# Changing an antibody Fv against a YCII-related protein

The surface this Fv covered on its target, a YCII-related domain-containing protein from Actinomycetes, consisted of an acid-rich helical stretch, nearby strands and loops, and several arginines. Nothing was measured in a lab: all structures and effects on binding are model predictions.

Target sequence: MYVILIDYTSELEDIDSALDAHGIWLNENYAAGRFLASGRREPRTGGVILAANRPREEIEAAVAKDPFALRGLAKHAIVEFHPSRVADDSLAKLFGD

Starting Fv: VH: QVQLQQSGAELSKPGASVKMSCKASGYTSTNLTIHWIKQRPGQGLEWIGYIWVKDGFTEYNQNFKDKATLTADKSSSTAYMELSSLTSEDSAVYYCARLGTEKSYWGQGTTLTVSS VL: DIQLTQSPSSLAVSAGDNVTMSCKSSQSLLSLYMGGQLLAWYQQKPGQSPKLLIYWASTRQSGVPDRFTGSGSGTDFTLTISRVQVEDLAIYYCHQLRKPLTFGGGTKLEIK

A model of the two together, with the target as the first chain:
Amino acid sequence: MYVILIDYTSELEDIDSALDAHGIWLNENYAAGRFLASGRREPRTGGVILAANRPREEIEAAVAKDPFALRGLAKHAIVEFHPSRVADDSLAKLFGD
Amino acid sequence: QVQLQQSGAELSKPGASVKMSCKASGYTSTNLTIHWIKQRPGQGLEWIGYIWVKDGFTEYNQNFKDKATLTADKSSSTAYMELSSLTSEDSAVYYCARLGTEKSYWGQGTTLTVSS
Amino acid sequence: DIQLTQSPSSLAVSAGDNVTMSCKSSQSLLSLYMGGQLLAWYQQKPGQSPKLLIYWASTRQSGVPDRFTGSGSGTDFTLTISRVQVEDLAIYYCHQLRKPLTFGGGTKLEIK
């Protein structure tokens, strides 16, 4: 699984000008089963995406297509982790056993 | 300090074209966006479209895609809007702006008068 | 496209009155991704450019007096001005940031 950390490197006005395109990109990746959750950071310095257990190359390719990446508006870090403990059995399906 | 400085008032004839400018200052990057907004006398605000100054990428409100052409000069951080085939309906104040969810910056406006 | 309908189109009140104006959206302005209502209120005084007053439906911009209050969610939003002052004479617009960007038709506030 992956945590994708987005750090804004541009003014919020310019981030917001790409927000619709970023939202479309998120929805495409939800529909493809690559992304499981996402949200803005507090304070608003970026975002976080929780990505499914897919080949790293697939996640890297998806991240490269983020409008924030294509416009040079943000920096992305992809952290791979292997969940070994979960709070609830219903969450185990999301983490791929 | 962030500022958007617009070009001066324009007086034009029907059927002509006009090009107005919006210079952004107080930024260290050209990776920025400039939006354009129309306001006719006694009427509300209409979004025309926006441009990325760095590479000239644009999106338009469908109502303006045959009326307005947005361009930019990266080296001077200046956005331009050209209005074509002018009619009296184009007489308005035109703003350039940087529009975010939590901040906005507006130019002073450029008044266009189209008269026969 | 998202239409924003403001009401009333104009009102005239005495200084010290409280006023309420409405903005209705044709679609929900809740952004699950951003976790908030993508609705802003702008003030435009005569001869001036629009000025952002309220964002996220209810958060005041820096320097905006406490007498300006935004509220609402989904499709129904309200701007309230308590104890209206003479300098509040303006047209007030609601605004949303999904493309194409749209503004409400405005509410003109006059002080008797």

Numbering runs sequentially along each chain, without an antibody numbering scheme. Each round was built on the incumbent, the best design at that point.

## Round 1: heavy-chain p.Asp55Ile and p.Glu102Gln, light-chain p.Trp56Asp

What these changes did, basically, was sharply reduce predicted binding. Heavy-chain Asp55 and Glu102 had formed salt bridges with target Arg71 and Arg44, respectively, while light-chain Trp56 had rested against target Arg40. The variant could not be placed reliably, so stripping away these arginine partners is only a likely explanation.

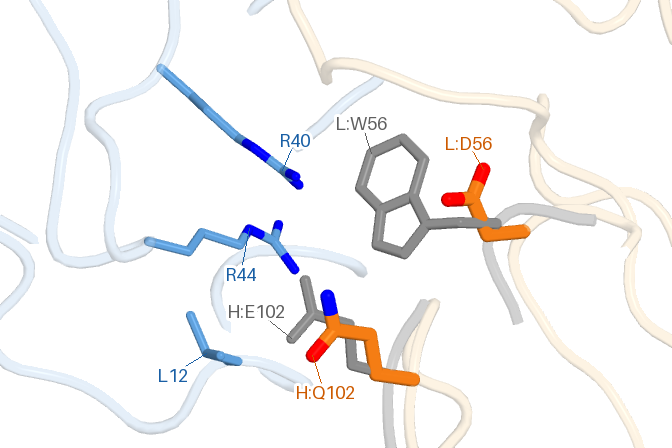
Heavy-chain p.Glu102Gln and light-chain p.Trp56Asp near target Arg40 and Arg44, with old side chains gray, new ones orange and target residues blue. The close-ups each come from a single predicted structure, whose polar contacts are dashed; the text counts only contacts that most of the models share.

## Round 2: heavy-chain p.Asn31Leu, light-chain p.Tyr33Thr and p.Met34Gln

Following these changes, the modelled complex was less stable. Leucine could not keep heavy-chain Asn31's hydrogen bonds to the backbone of target Arg71 and Gly72. In CDR-L1, Tyr33 had reached target Leu19, His22 and Leu26, whereas the smaller threonine reached only Leu26. Light-chain Gln34 hydrogen-bonded to target Arg44, apparently without compensating.

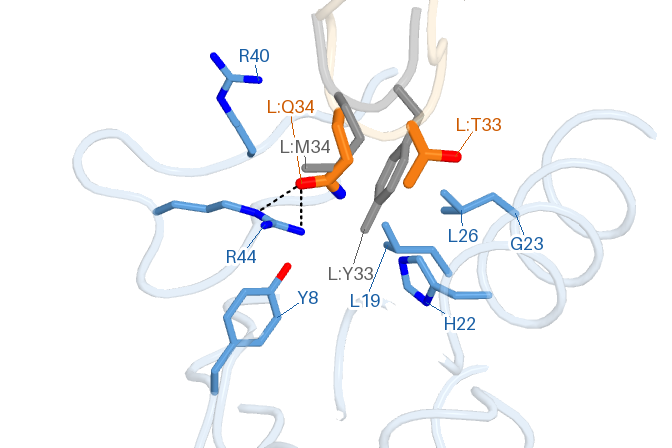
Light-chain p.Tyr33Thr and p.Met34Gln near target Leu19, His22, Leu26 and Arg44.

## Round 3: heavy-chain p.Asn31Met, p.Trp52Phe and p.Arg98Asn

This variant behaved as a badly compromised binder in the model. Besides replacing Asn31, it shrank the CDR-H2 tryptophan spanning target Asp14, Ser17, Ala18, Arg71 and Leu73, and removed the CDR-H3 charge paired with target Glu13 and Asp14. No dependable arrangement emerged to show which mattered most.

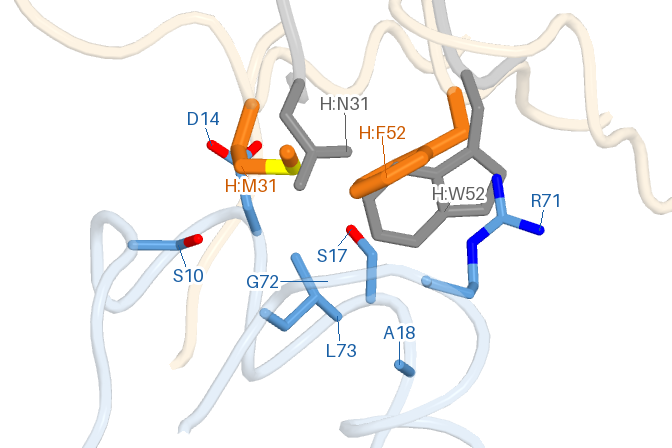
Heavy-chain p.Trp52Phe and p.Asn31Met near target Asp14, Ser17, Arg71 and Leu73.

## Round 4: heavy-chain p.Lys103Arg, light-chain p.Arg98His

The predicted effect of this pair was to boost binding. Heavy-chain Lys103 had merely leaned on target Glu13, but arginine, with its broad guanidinium group, formed salt bridges to both Glu11 and Glu13. In CDR-L3, His98 turned a glancing contact with target Asp20 into a hydrogen bond. Either could have helped, and both were carried forward.

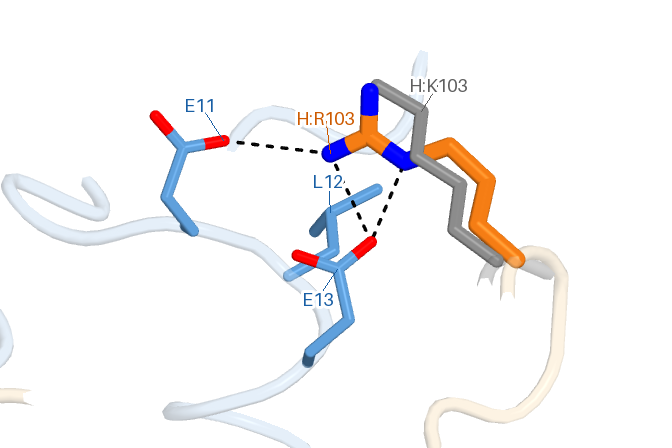
Heavy-chain p.Lys103Arg beside target Glu11, Leu12 and Glu13.

## Round 5: heavy-chain p.His35Arg, light-chain p.Lys99Asn

With these changes, the complex was predicted to be less stable. Heavy-chain Arg35 preserved histidine's hydrogen bond to target Ser17. Light-chain Asn99 kept its backbone bond to target Asp20 but lost lysine's bond to the Ser17 backbone, perhaps because it was too short.

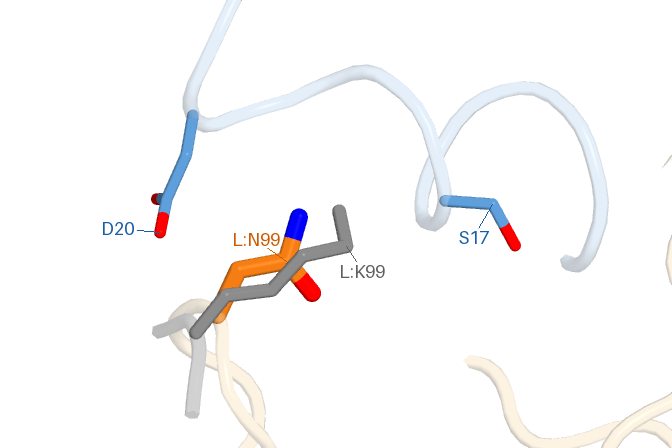
Light-chain p.Lys99Asn beside target Ser17 and Asp20.

## Round 6: heavy-chain p.Phe57Trp and p.Glu102Ser

This variant came out roughly equivalent to the incumbent in predicted binding. Either ring at heavy-chain position 57 only grazed target Arg71. Ser102 gave up the salt bridge to target Arg44, while light-chain Trp56 gained contact with that arginine. The bridge therefore seemed dispensable here, but neither change was kept.

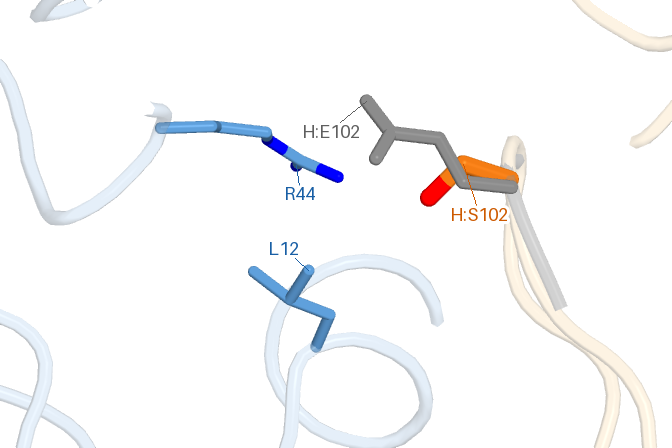
Heavy-chain p.Glu102Ser near target Leu12 and Arg44.

## Round 7: light-chain p.Tyr33Trp and p.Leu97Phe

What this pair did in the model was boost binding. Light-chain Tyr33 had been lying against target Leu19, Gly23 and Leu26, and tryptophan settled against His22 and Leu26. Light-chain Phe97, like leucine, only brushed target Asp20. The larger indole may have covered its partly hydrophobic patch better, though the contacts did not establish that. Both changes joined the incumbent.

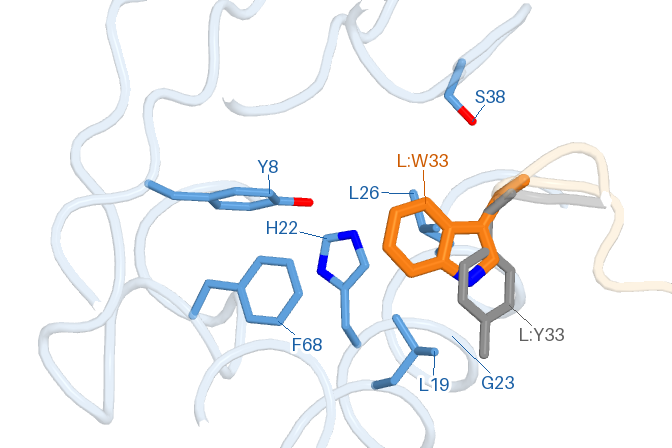
Light-chain p.Tyr33Trp among target Leu19, His22, Gly23 and Leu26.

## Round 8: heavy-chain p.Thr33Asp and p.Asp55Arg

After these changes, the computed complex was far less stable. Heavy-chain Thr33's side chain had hydrogen-bonded to target Asp14 and Ser17. Aspartate kept the Ser17 bond and reached target Arg71, but put negative charge beside Asp14. Heavy-chain Arg55 lost the original Arg71 salt bridge. Charge repulsion at both positions was a plausible cause.

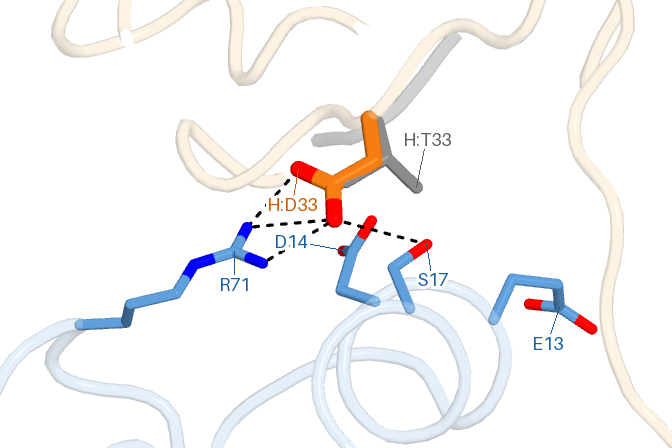
Heavy-chain p.Thr33Asp near target Asp14, Ser17 and Arg71.

## Round 9: heavy-chain p.Arg98Gln and p.Glu102Asp

This variant was modelled as a compromised binder. Heavy-chain Gln98 offered a hydrogen bond to target Asp14 in place of salt bridges to Glu13 and Asp14, and heavy-chain Arg103 lost its bridges too. Heavy-chain Asp102 still paired with target Arg44 but sat close to Asp16. The acidic patch probably needed its positive partners.

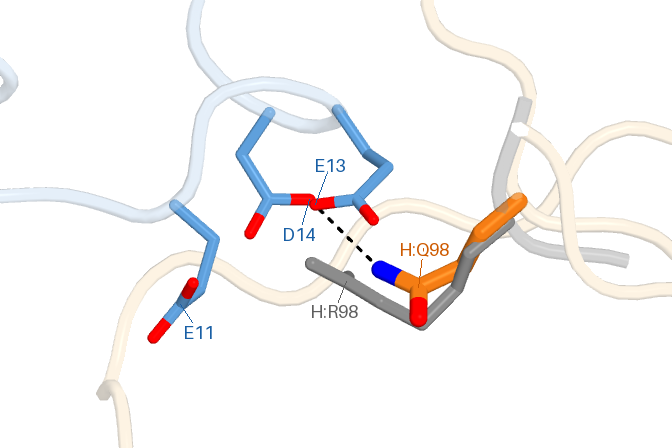
Heavy-chain p.Arg98Gln near target Glu11, Glu13 and Asp14.

## Round 10: light-chain p.Met34Lys and p.Trp56Leu

These changes cut predicted binding severely. Light-chain Lys34 gained a salt bridge to target Asp20 but gave up methionine's contact with Arg44, and light-chain His98 lost its Asp20 bond. Leu56, in CDR-L2, no longer held target Arg40. Both a positive charge near the arginines and the missing ring may have hurt.

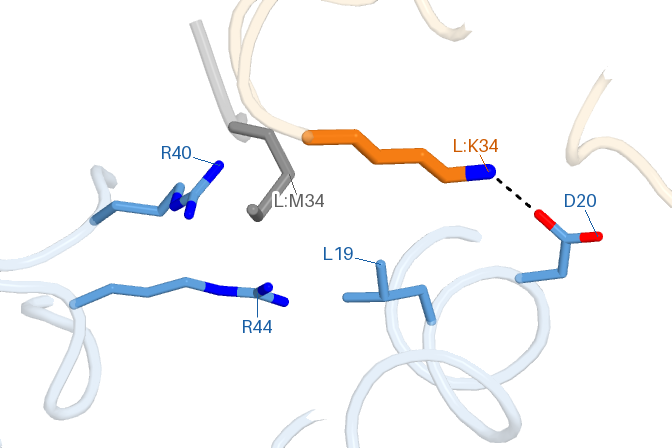
Light-chain p.Met34Lys near target Leu19, Asp20, Arg40 and Arg44.

## Round 11: heavy-chain p.Asp55Glu, light-chain p.Trp33Tyr

Following this pair, predicted stability fell a long way. Heavy-chain Glu55 lost the target Arg71 salt bridge despite keeping its charge, suggesting that length mattered. Light-chain Tyr33 traded contact with target His22 for Gly23. Heavy-chain Trp52 also slipped off target Asp14 and Leu73, as it had in round 8.

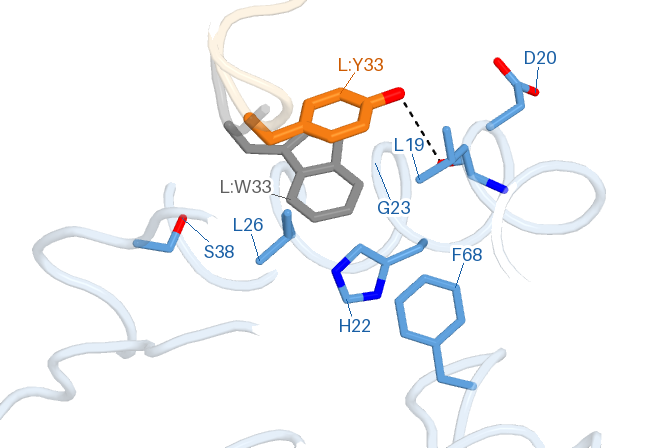
Light-chain p.Trp33Tyr near target His22, Gly23 and Leu26.

## Round 12: heavy-chain p.Tyr105Val, light-chain p.Gly35Arg and p.Phe97Tyr

This variant behaved as a weaker binder in the prediction. Valine lost heavy-chain Tyr105's contact with target Glu13. Light-chain Arg35 found no lasting partner where glycine had skimmed target Arg40. Light-chain Tyr97 picked up contact with target Asp16, apparently too little to compensate.

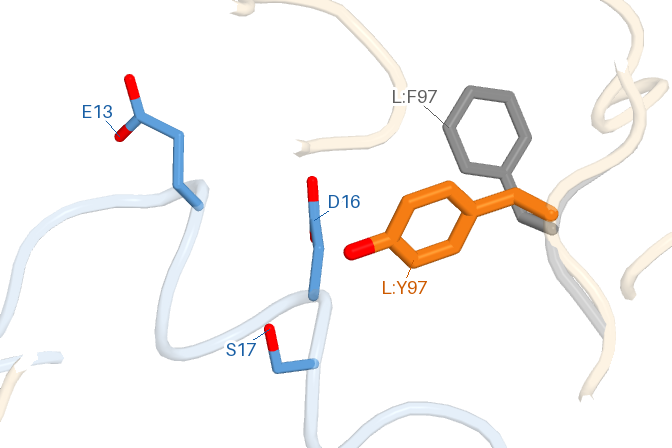
Light-chain p.Phe97Tyr near target Glu13, Asp16 and Ser17.

## Round 13: heavy-chain p.Trp52Gln and p.Arg103Val, light-chain p.Lys99Tyr

What these changes did was reduce expected binding. Heavy-chain Gln52 hydrogen-bonded to target Arg71 but abandoned Asp14, Ser17 and Leu73. Heavy-chain Val103 could not form the bridges to target Glu11 and Glu13. Light-chain Tyr99 lay against target Ser17 and Asp20 but lost the Ser17 backbone bond. The losses presumably outweighed the new contacts.

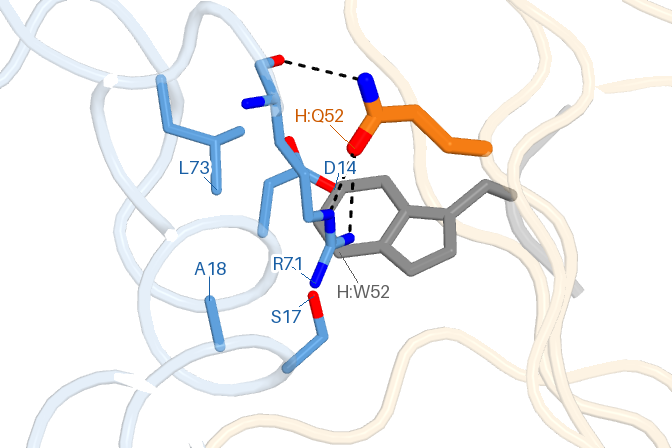
Heavy-chain p.Trp52Gln near target Asp14, Ser17, Arg71 and Leu73.

## Round 14: heavy-chain p.Trp52Tyr and p.Gly100Tyr

With these two tyrosines, the complex was predicted to be much less stable. Heavy-chain Gly100 had sat lightly against target Glu13 and Asp16, so a ring there may have crowded the helix while position 52 lost coverage. Without a trustworthy model of the complex, that remained a guess.

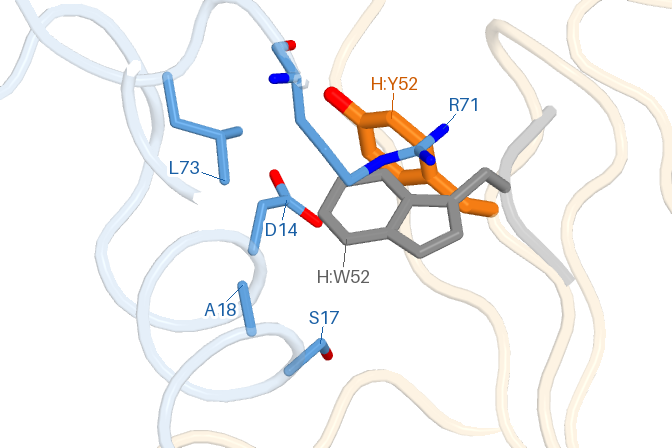
Heavy-chain p.Trp52Tyr, overlaid on the incumbent's pose, near target Asp14, Ser17, Arg71 and Leu73.

## Round 15: heavy-chain p.Trp52Phe and p.Arg103Lys

This variant was a severely compromised binder in the model. Heavy-chain Phe52 retained target Arg71 and Leu73 but no longer reached Asp14 or Ser17. Heavy-chain Lys103 lost the bridges to target Glu11 and Glu13. Keeping aromaticity and charge seemed insufficient without the right shapes.

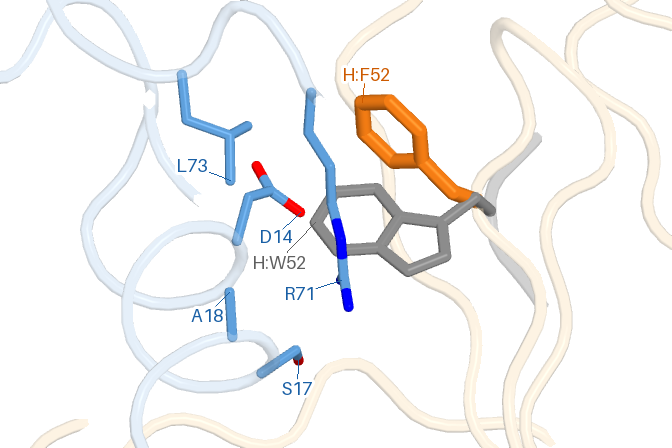
Heavy-chain p.Trp52Phe near target Asp14, Ser17, Arg71 and Leu73.

## Round 16: light-chain p.Ser31Asn, p.Met34Glu and p.Ala57Val

What this trio did, basically, was boost predicted binding. Light-chain Glu34 kept methionine's contacts with target Leu19, Arg40 and Arg44 and added an Arg44 salt bridge, despite nearby Asp16. Light-chain Trp33 also reached target Ile49. Light-chain Asn31 just brushed target Leu19, and Val57 made no lasting contact. Glutamate was the likeliest contributor, though never tested alone. All three changes were kept.

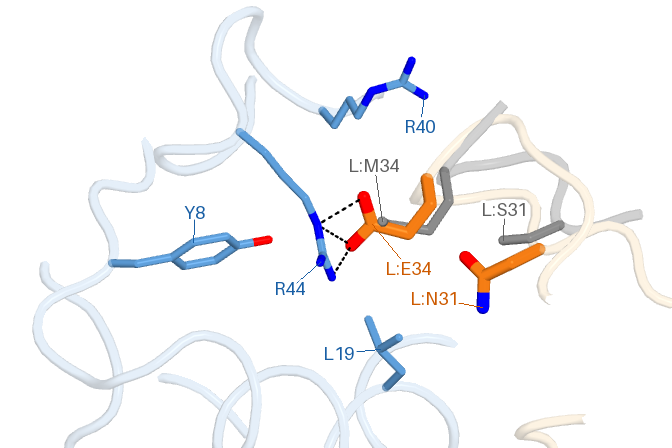
Light-chain p.Met34Glu and p.Ser31Asn near target Leu19, Arg40 and Arg44.

## The resulting design

The best design combined the changes from rounds 4, 7 and 16. It was predicted to bind far better than the starting Fv, with a confidently modelled interface.

Final Fv: VH: QVQLQQSGAELSKPGASVKMSCKASGYTSTNLTIHWIKQRPGQGLEWIGYIWVKDGFTEYNQNFKDKATLTADKSSSTAYMELSSLTSEDSAVYYCARLGTERSYWGQGTTLTVSS VL: DIQLTQSPSSLAVSAGDNVTMSCKSSQSLLNLWEGGQLLAWYQQKPGQSPKLLIYWVSTRQSGVPDRFTGSGSGTDFTLTISRVQVEDLAIYYCHQFHKPLTFGGGTKLEIK

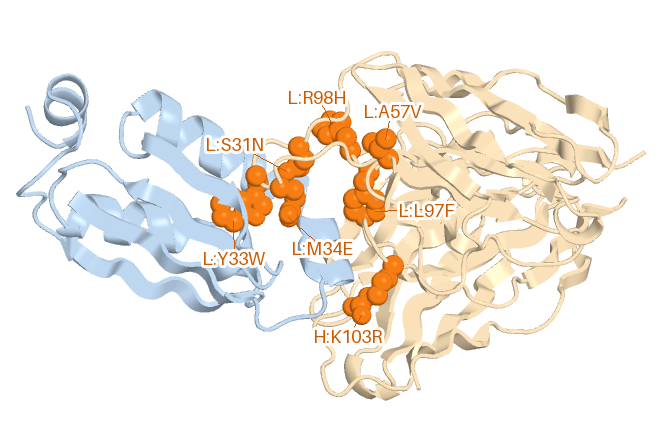
The whole final complex, with the target pale blue, the Fv pale orange and side chains differing from the start as orange spheres.

## What the predictions favor

Because changes always came in groups, these preferences are inferences. On the heavy chain, the predictions favor arginines at 98 and 103 against target Glu11, Glu13 and Asp14. They also favor Trp52 spanning target Asp14, Arg71 and Leu73, with a short acid, Asp55, paired to Arg71. Neutral polar Asn31, Thr33, His35 and Thr101 supplied hydrogen bonds along this face, while Glu102 looked replaceable.

On the light chain, they favor a large aromatic at 33. In the final model, that tryptophan lay between target His22 and Leu26 and strand residues including Ile6, Ser38 and Ile49, and hydrogen-bonded to Tyr8. Light-chain Glu34 and Trp56 suited the target's Arg40 and Arg44 region, and light-chain His98 and Lys99 provided hydrogen bonds to target Asp20 and Ser17.

The predictions argue against shrinking these tryptophans, neutralizing the CDR-H3 arginines, or placing an acid at heavy-chain 33 or a lysine at light-chain 34. Even conservative-looking swaps at heavy-chain 52, 55 and 103 are best avoided, since reach and shape appeared to matter alongside chemistry.